# Side-chain edits at a minibinder interface

The target was the UDP N-acetylglucosamine O-acyltransferase C-terminal domain-containing protein from Gemmatimonadota.

Target sequence: MGSGCLIMAYAHVAHDCILGDNVVISNAVNMGGHVDIKDGAIIGGLTAIHQFVKIGRHSFCGGASRVTQDIPPFVRVAGNPVKLYGLNTVGLARRKIPDSVVGSLRKAYQDLFQSDMNLGQALDKIELGGLTSEVEELVEFIRSSKRGVVT

Starting binder sequence: GHFPFDDDDDDRELYRIFQAFFEAFDEVVRAAEEAADRNGGGIDDDERERRFDDVEEPFYDVFFARFQ

Predicted structure:
Amino acid sequence: MGSGCLIMAYAHVAHDCILGDNVVISNAVNMGGHVDIKDGAIIGGLTAIHQFVKIGRHSFCGGASRVTQDIPPFVRVAGNPVKLYGLNTVGLARRKIPDSVVGSLRKAYQDLFQSDMNLGQALDKIELGGLTSEVEELVEFIRSSKRGVVT
Amino acid sequence: GHFPFDDDDDDRELYRIFQAFFEAFDEVVRAAEEAADRNGGGIDDDERERRFDDVEEPFYDVFFARFQ
Repeated sequence: MGSGCLIMAYAHVAHDCILGDNVVISNAVNMGGHVDIKDGAIIGGLTAIHQFVKIGRHSFCGGASRVTQDIPPFVRVAGNPVKLYGLNTVGLARRKIPDSVVGSLRKAYQDLFQSDMNLGQALDKIELGGLTSEVEELVEFIRSSKRGVVT
Repeated sequence: GHFPFDDDDDDRELYRIFQAFFEAFDEVVRAAEEAADRNGGGIDDDERERRFDDVEEPFYDVFFARFQ
């Protein structure tokens, strides 16, 4: 477990889970084994996370959610099952991510999740245009996902 | 009588604050899903993002003040 994590009452972190730095696990969150939660992710209370799920850096997951697929970095999700609700713009701003970087993430998000392209086509397009490190992180997360990512 | 401040009161207050944030977040989700079910279009994307931002800002204010 990384430093600065907040684990609230009745939250359960199963065996073989990996938590990065500054992760918030709110009340009564349950997760299966082998869950990997990257730095700065925030998980709302009463959420259930399926085993082997990866949760990306600086993501925000609403309460009472059901997470069965990987959550990309930098996004907000909620619901049962979870759906994407845009970039976590407040979380990015509070972490002092420059506006230009948020702009590049927004373009990538639009190509990946708000276009007529499938994920493979969108990833190929984004990689041809050159990458900031944050967009590269998003692309790498999606390409390495074994369970698929939330859409 | 008077009680000294203790950690249990802080924990209950933090729990209630976080619960209120996530309940407000869920209300935005429900509004978006209900509108999509009835109207096919839902809340427009800009208004939805603004409403999520408005819920998250006080959450991050509390989080950074308490844990940074």

All structures and effects on binding were computed and remain to be confirmed by experiment.

## Helix contacts from target Leu6 to Arg94

The mutant combining E57R, F59E and F67W was a poorer predicted binder than its parent, the starting design. In the parent's helix 2, Glu57 contacted target Val90 and Arg94, Phe59 lay against target Ile42 and Phe60, and Phe67 met target Leu6. The mutant could not be placed reliably. Charge on a hydrophobic patch and repulsion from target Arg94 were both plausible causes.

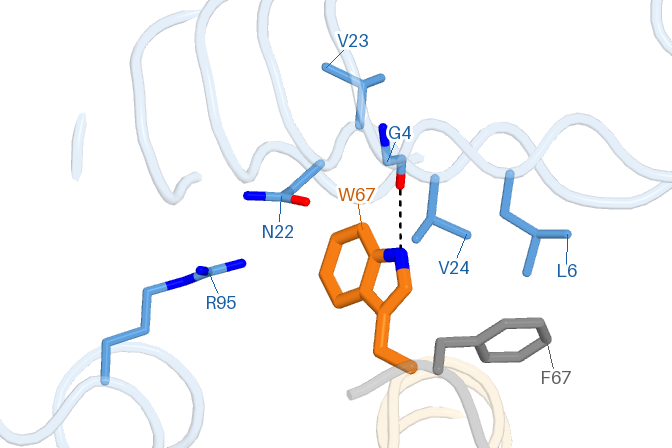
F67W near target Gly4, Leu6 and Val24, with the old side chain gray, the new one orange and target residues blue. Throughout, dashed lines are the polar contacts of just the one model drawn; the description keeps to bonds found in a majority of the models.

With Y15L in helix 1, predicted binding was essentially unchanged, and the parent was kept. Leucine preserved the tyrosine's contact with target Asn27 and also reached target Met8, while binder Glu57 lost its backbone hydrogen bond to target Arg94.

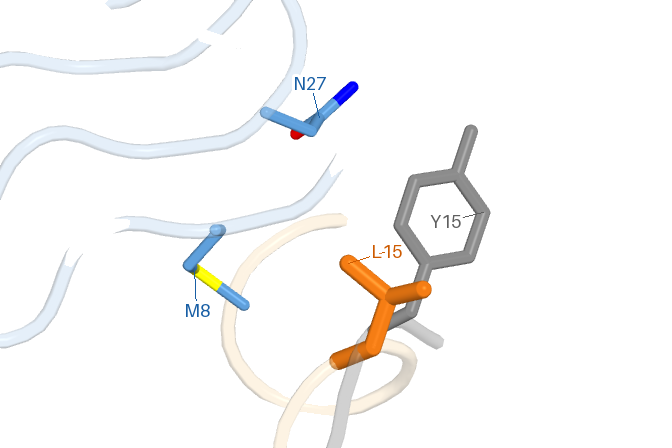
Y15L beside target Met8 and Asn27.

Together, F18Y, E57Y and F59H decreased predicted affinity. Binder Phe18 had rested on target Leu6 and Met8, so this edit, like F59H, brought a polar group to a nonpolar contact. That may have been costly, but without a dependable model or separate mutants, no single edit could be blamed.

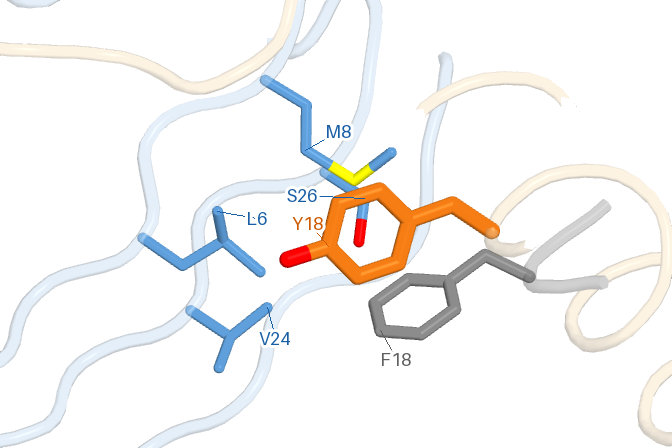
F18Y laid onto the parent's pose, near target Leu6, Met8 and Val24.

Y15G improved predicted binding, and this mutant became the parent. Glycine only grazed target Met8 and Asn27, but neighboring binder Leu14 gained a contact with target Met8. Since leucine at position 15 had been neutral, removing the side chain altogether may have let the helix settle more favorably.

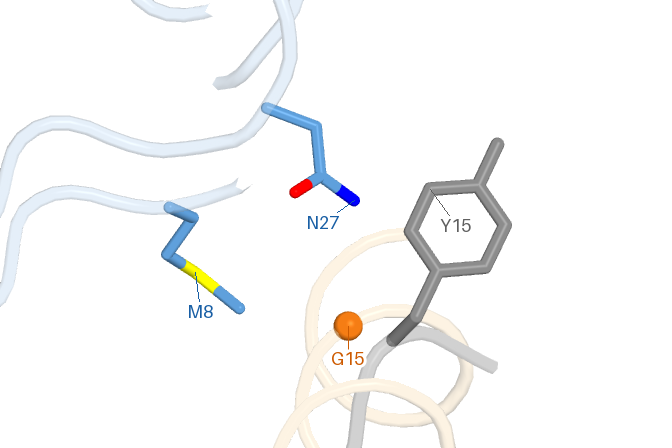
Y15G beside target Met8 and Asn27.

H2N left predicted affinity about the same and was not retained. Neither histidine nor asparagine at this binder loop position made a lasting contact with the target.

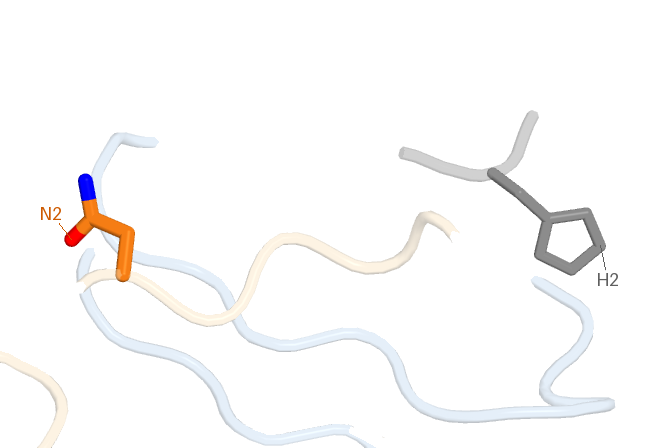
H2N, with the parent laid onto the mutant's pose and no target residue close enough to draw.

The L14S, E49Q and F67L mutant was predicted to bind more weakly. In the parent, Leu14 touched target Met8, Glu49 formed a salt bridge with target Arg76, and Phe67 met target Leu6. The new contacts were uncertain, but reduced hydrophobic surface, the lost charge or both could have contributed.

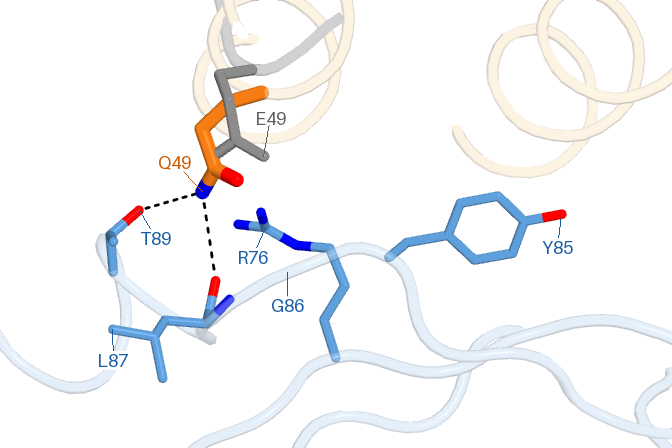
E49Q near target Arg76, Tyr85 and Thr89.

Combining L14V, E33M and Y60E was expected to reduce affinity greatly. Binder Glu33 had formed a salt bridge with target Lys83 and a hydrogen bond with target Tyr85. Binder Tyr60 had lain across target Ile42, Phe60, Val90, Gly91 and Arg94 and hydrogen-bonded to target Asn88. No trustworthy complex emerged. Replacing so embedded a ring with a carboxylate was a likely liability, although it was not tested alone.

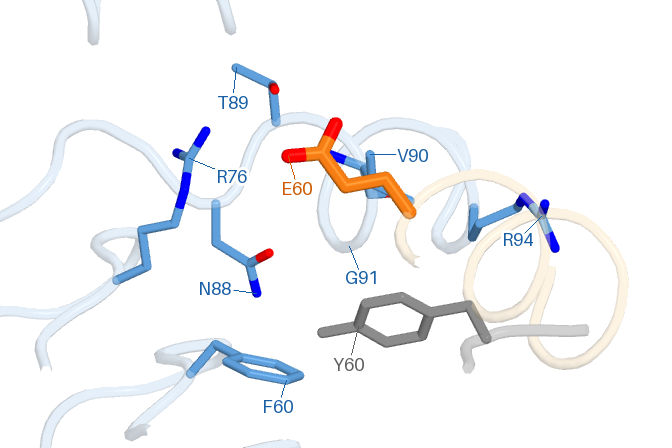
Y60E laid onto the parent's pose, among target Phe60, Asn88, Val90 and Arg94.

## The binder's central aromatic residues

F52Q gave a poorer predicted binder. Phe52, in binder helix 2, had nestled against target Arg76 and Tyr85. The mutant's placement was unresolved, but a flexible, polar glutamine probably substituted poorly for a flat ring against these side chains.

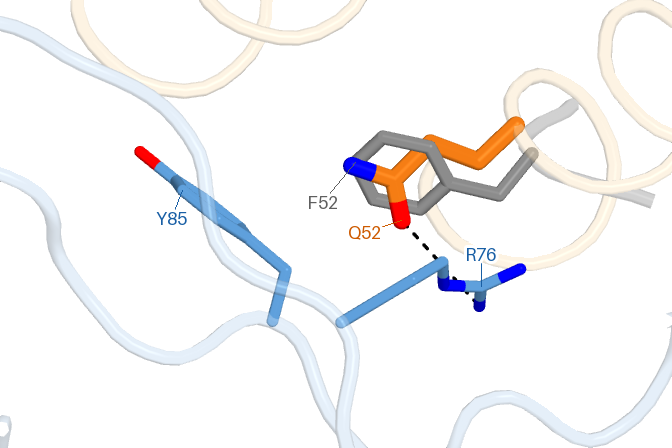
F52Q beside target Arg76 and Tyr85.

With F52W, predicted affinity decreased sharply, and the binding mode was again uncertain. Aromatic character alone was thus insufficient. Taken with the glutamine result, this suggested that the space beside target Arg76 and Tyr85 suited a nonpolar ring of phenylalanine's size.

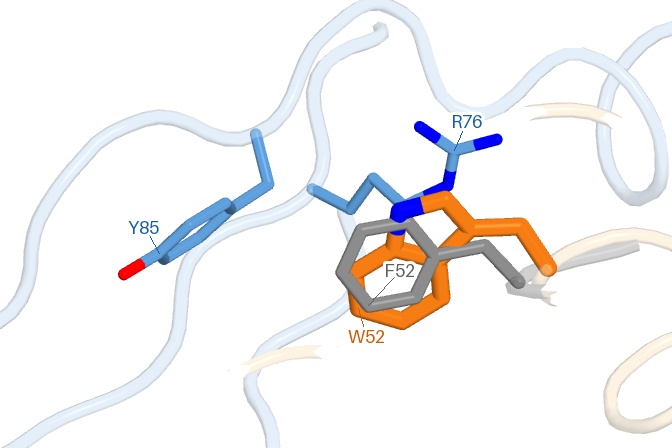
F52W beside target Arg76 and Tyr85.

F22W, in helix 1, reduced predicted binding. Binder Phe22 had covered target Gly44, Phe60, Gly62 and Gly63. Glycines let a ring approach the backbone closely, and the larger indole may not have fitted this surface, though no reliable structure was available to show it.

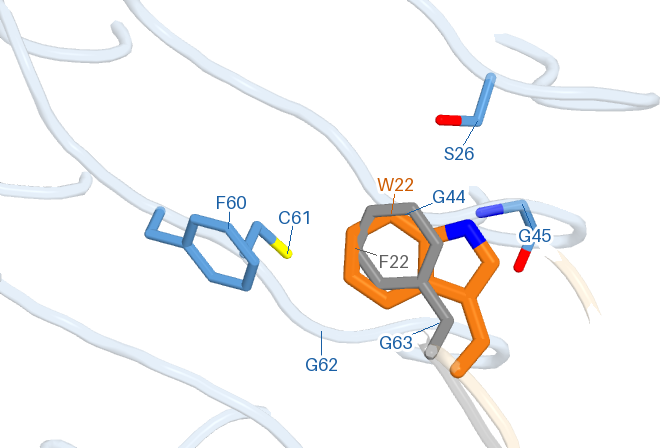
F22W near target Gly44, Phe60, Gly62 and Gly63.

At the same position, F22S was predicted to bind more weakly than the parent and lacked a well-defined pose. Serine presumably left the glycine-rich patch uncovered. Both a larger and a smaller residue had now fared worse, pointing to a need for matching shape.

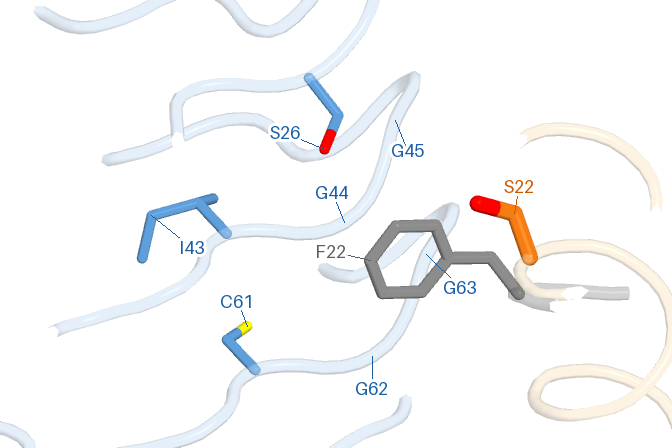
F22S near target Ser26, Gly44, Gly62 and Gly63.

The F25S mutant was a far poorer predicted binder. One turn further along helix 1, binder Phe25 had spanned target Phe60, Gly62, Arg76 and Ala78. The serine's contacts could not be assigned, but it was probably too short and polar to replace that packing.

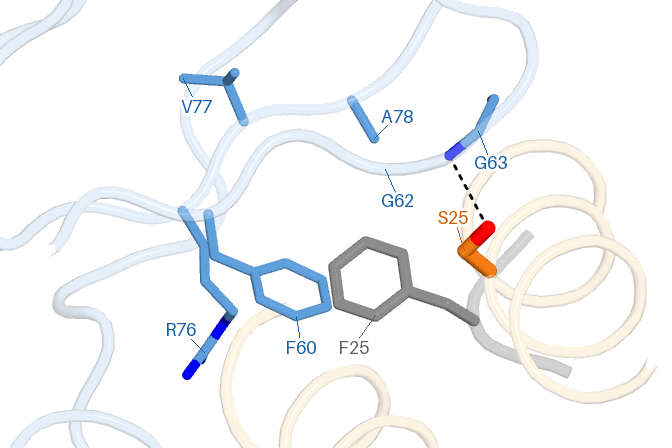
F25S near target Phe60, Gly62, Arg76 and Ala78.

## The surface around target Phe60 and Arg76

With G1S, D53N and E56L, predicted affinity increased greatly, and all three edits passed into the new parent. Binder Asp53 and Glu56 had each formed a salt bridge with target Arg76. Asn53 kept only the contact with target Val90, whereas Leu56 packed against target Phe60, Arg76 and Val90. Binder position 1 had no stable contact before or after. Elsewhere, binder Phe22 exchanged target Gly62 and Gly63 for Ile42, and binder Tyr60 lost target Phe60.

Leucine may have suited this partly hydrophobic site better than a carboxylate, which is costly to strip of water, particularly as binder Glu49 still paired with target Arg76. The edits were not separated, however, so the gain belonged to the set.

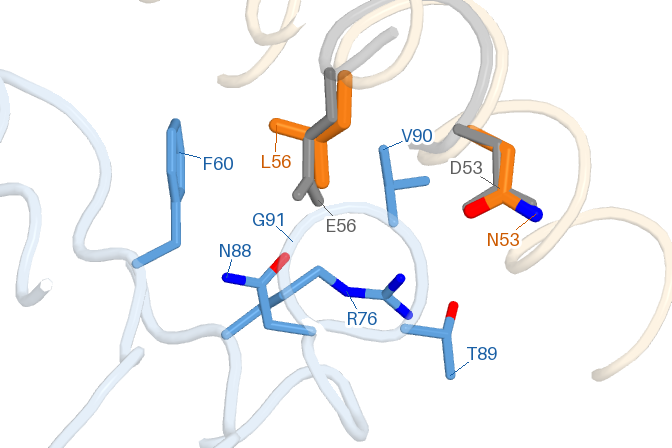
E56L and D53N near target Phe60, Arg76 and Val90.

L56F was expected to reduce affinity substantially. Phenylalanine touched the same target residues as leucine (Phe60, Arg76 and Val90), and binder Phe22 regained target Gly62, so the contacts did not explain the loss. The rigid ring may have crowded the site.

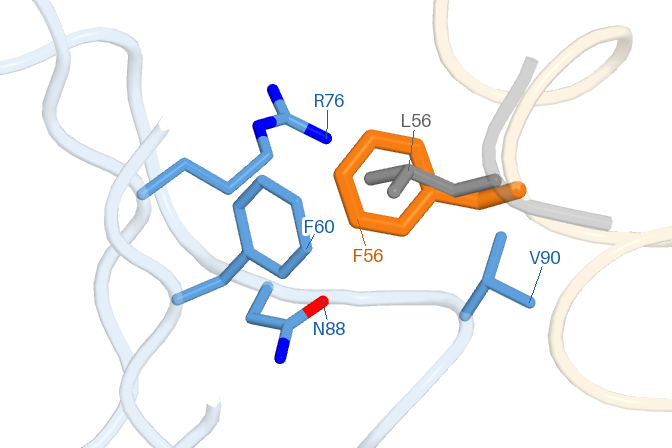
L56F among target Phe60, Arg76, Asn88 and Val90.

The mutant carrying F18D, F22L and F52L was predicted to bind much more weakly. In the parent, Phe18 met target Met8 and Val24, Phe22 covered target Ser26, Ile42, Gly44 and Phe60, and Phe52 adjoined target Arg76 and Tyr85. No convincing arrangement was found for the mutant. Losing these rings while adding charge beside nonpolar residues probably undermined the packing.

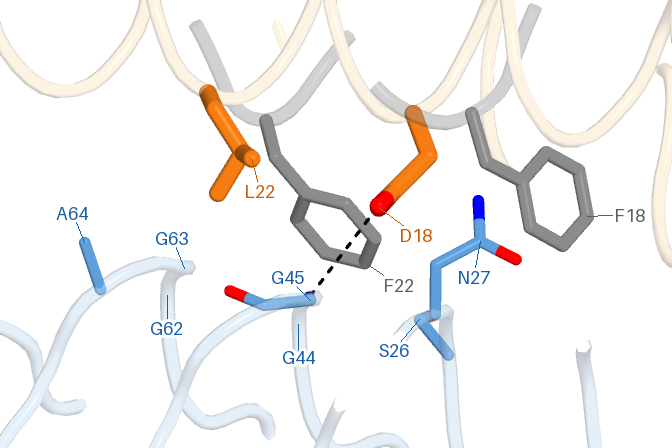
F22L and F18D near target Ser26, Asn27, Gly44 and Gly62.

After E49H, predicted binding was strongly reduced. Binder Glu49 had supplied the remaining salt bridge to target Arg76 and a hydrogen bond to target Thr89. Histidine's position was uncertain, but the loss of a negative partner for the arginine was a reasonable explanation.

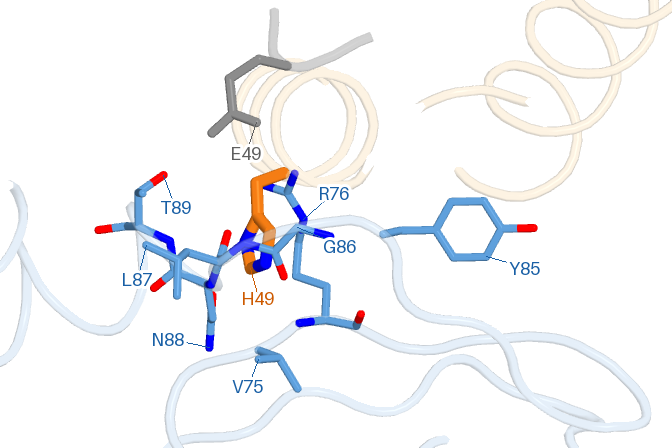
E49H laid onto the parent's pose, near target Arg76, Tyr85 and Thr89.

## Helix 2 beside target Val24 and Arg95

F64D made no appreciable difference to predicted affinity and was not carried forward. Binder Phe64 had leaned on target Arg94 and Arg95, and aspartate formed salt bridges with both instead. Binder Phe18, Phe22 and Tyr60 gained contacts with target Leu6, Gly62 and Arg95, respectively, while binder Glu49 lost its hydrogen bond to target Thr89. Charge pairing and ring packing appeared to serve about equally here.

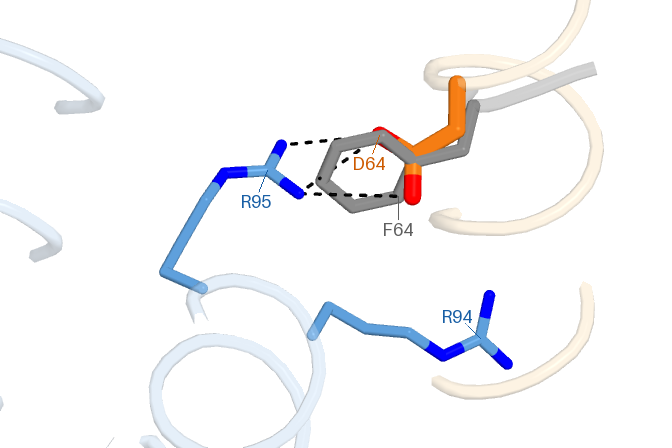
F64D beside target Arg94 and Arg95.

F63L produced a better predicted binder and was retained. Leucine kept the phenylalanine's contact with target Val24. Binder Phe67 now reached target Gly4 and binder Glu33 packed against target Tyr85, although binder Phe22 lost target Ile42 and binder Glu49 lost its hydrogen bond to target Thr89. The smaller side chain may have seated the helix better, but these mixed changes did not establish a cause.

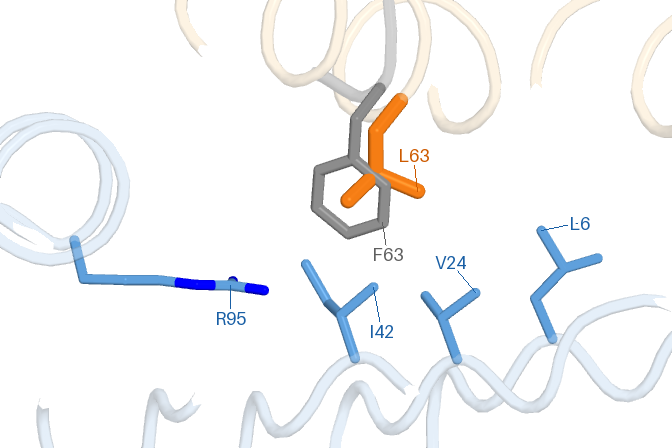
F63L near target Leu6, Val24 and Ile42.

## The interface as a whole

The best design carried G1S, Y15G, D53N, E56L and F63L, and was predicted to bind far more tightly than the starting binder.

Final sequence: SHFPFDDDDDDRELGRIFQAFFEAFDEVVRAAEEAADRNGGGIDDDERERRFNDVLEPFYDVLFARFQ

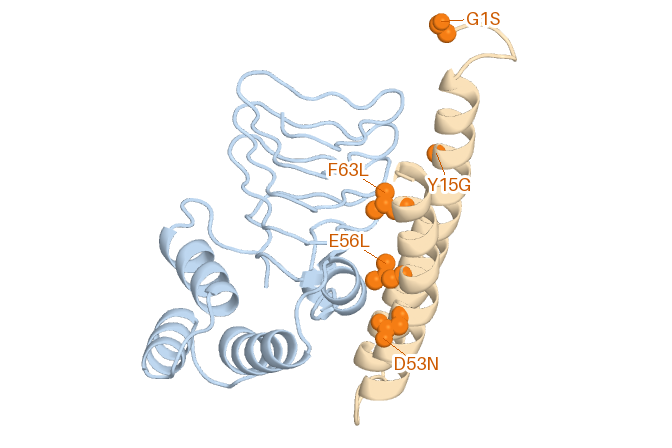
The final complex, with the target pale blue, the binder pale orange and side chains that differ from the start as orange spheres.

The predictions favored a closely fitted hydrophobic face over target Phe60, the adjacent glycines, Tyr85 and Val90. On the binder, this meant phenylalanine at positions 22, 25 and 52, and leucine at 56, introduced alongside Asn53. They also favored binder Glu49 opposite target Arg76, glycine at 15 and leucine at 63. Support for binder Leu14, Phe18, Glu33, Glu57, Phe59, Tyr60 and Phe67 came only from their contacts and from combined edits, while position 64 accepted either phenylalanine or aspartate. The changes to avoid, by these predictions, were polar replacements for the central rings, larger aromatics at 22, 52 or 56, and removal of the last acidic partner of target Arg76.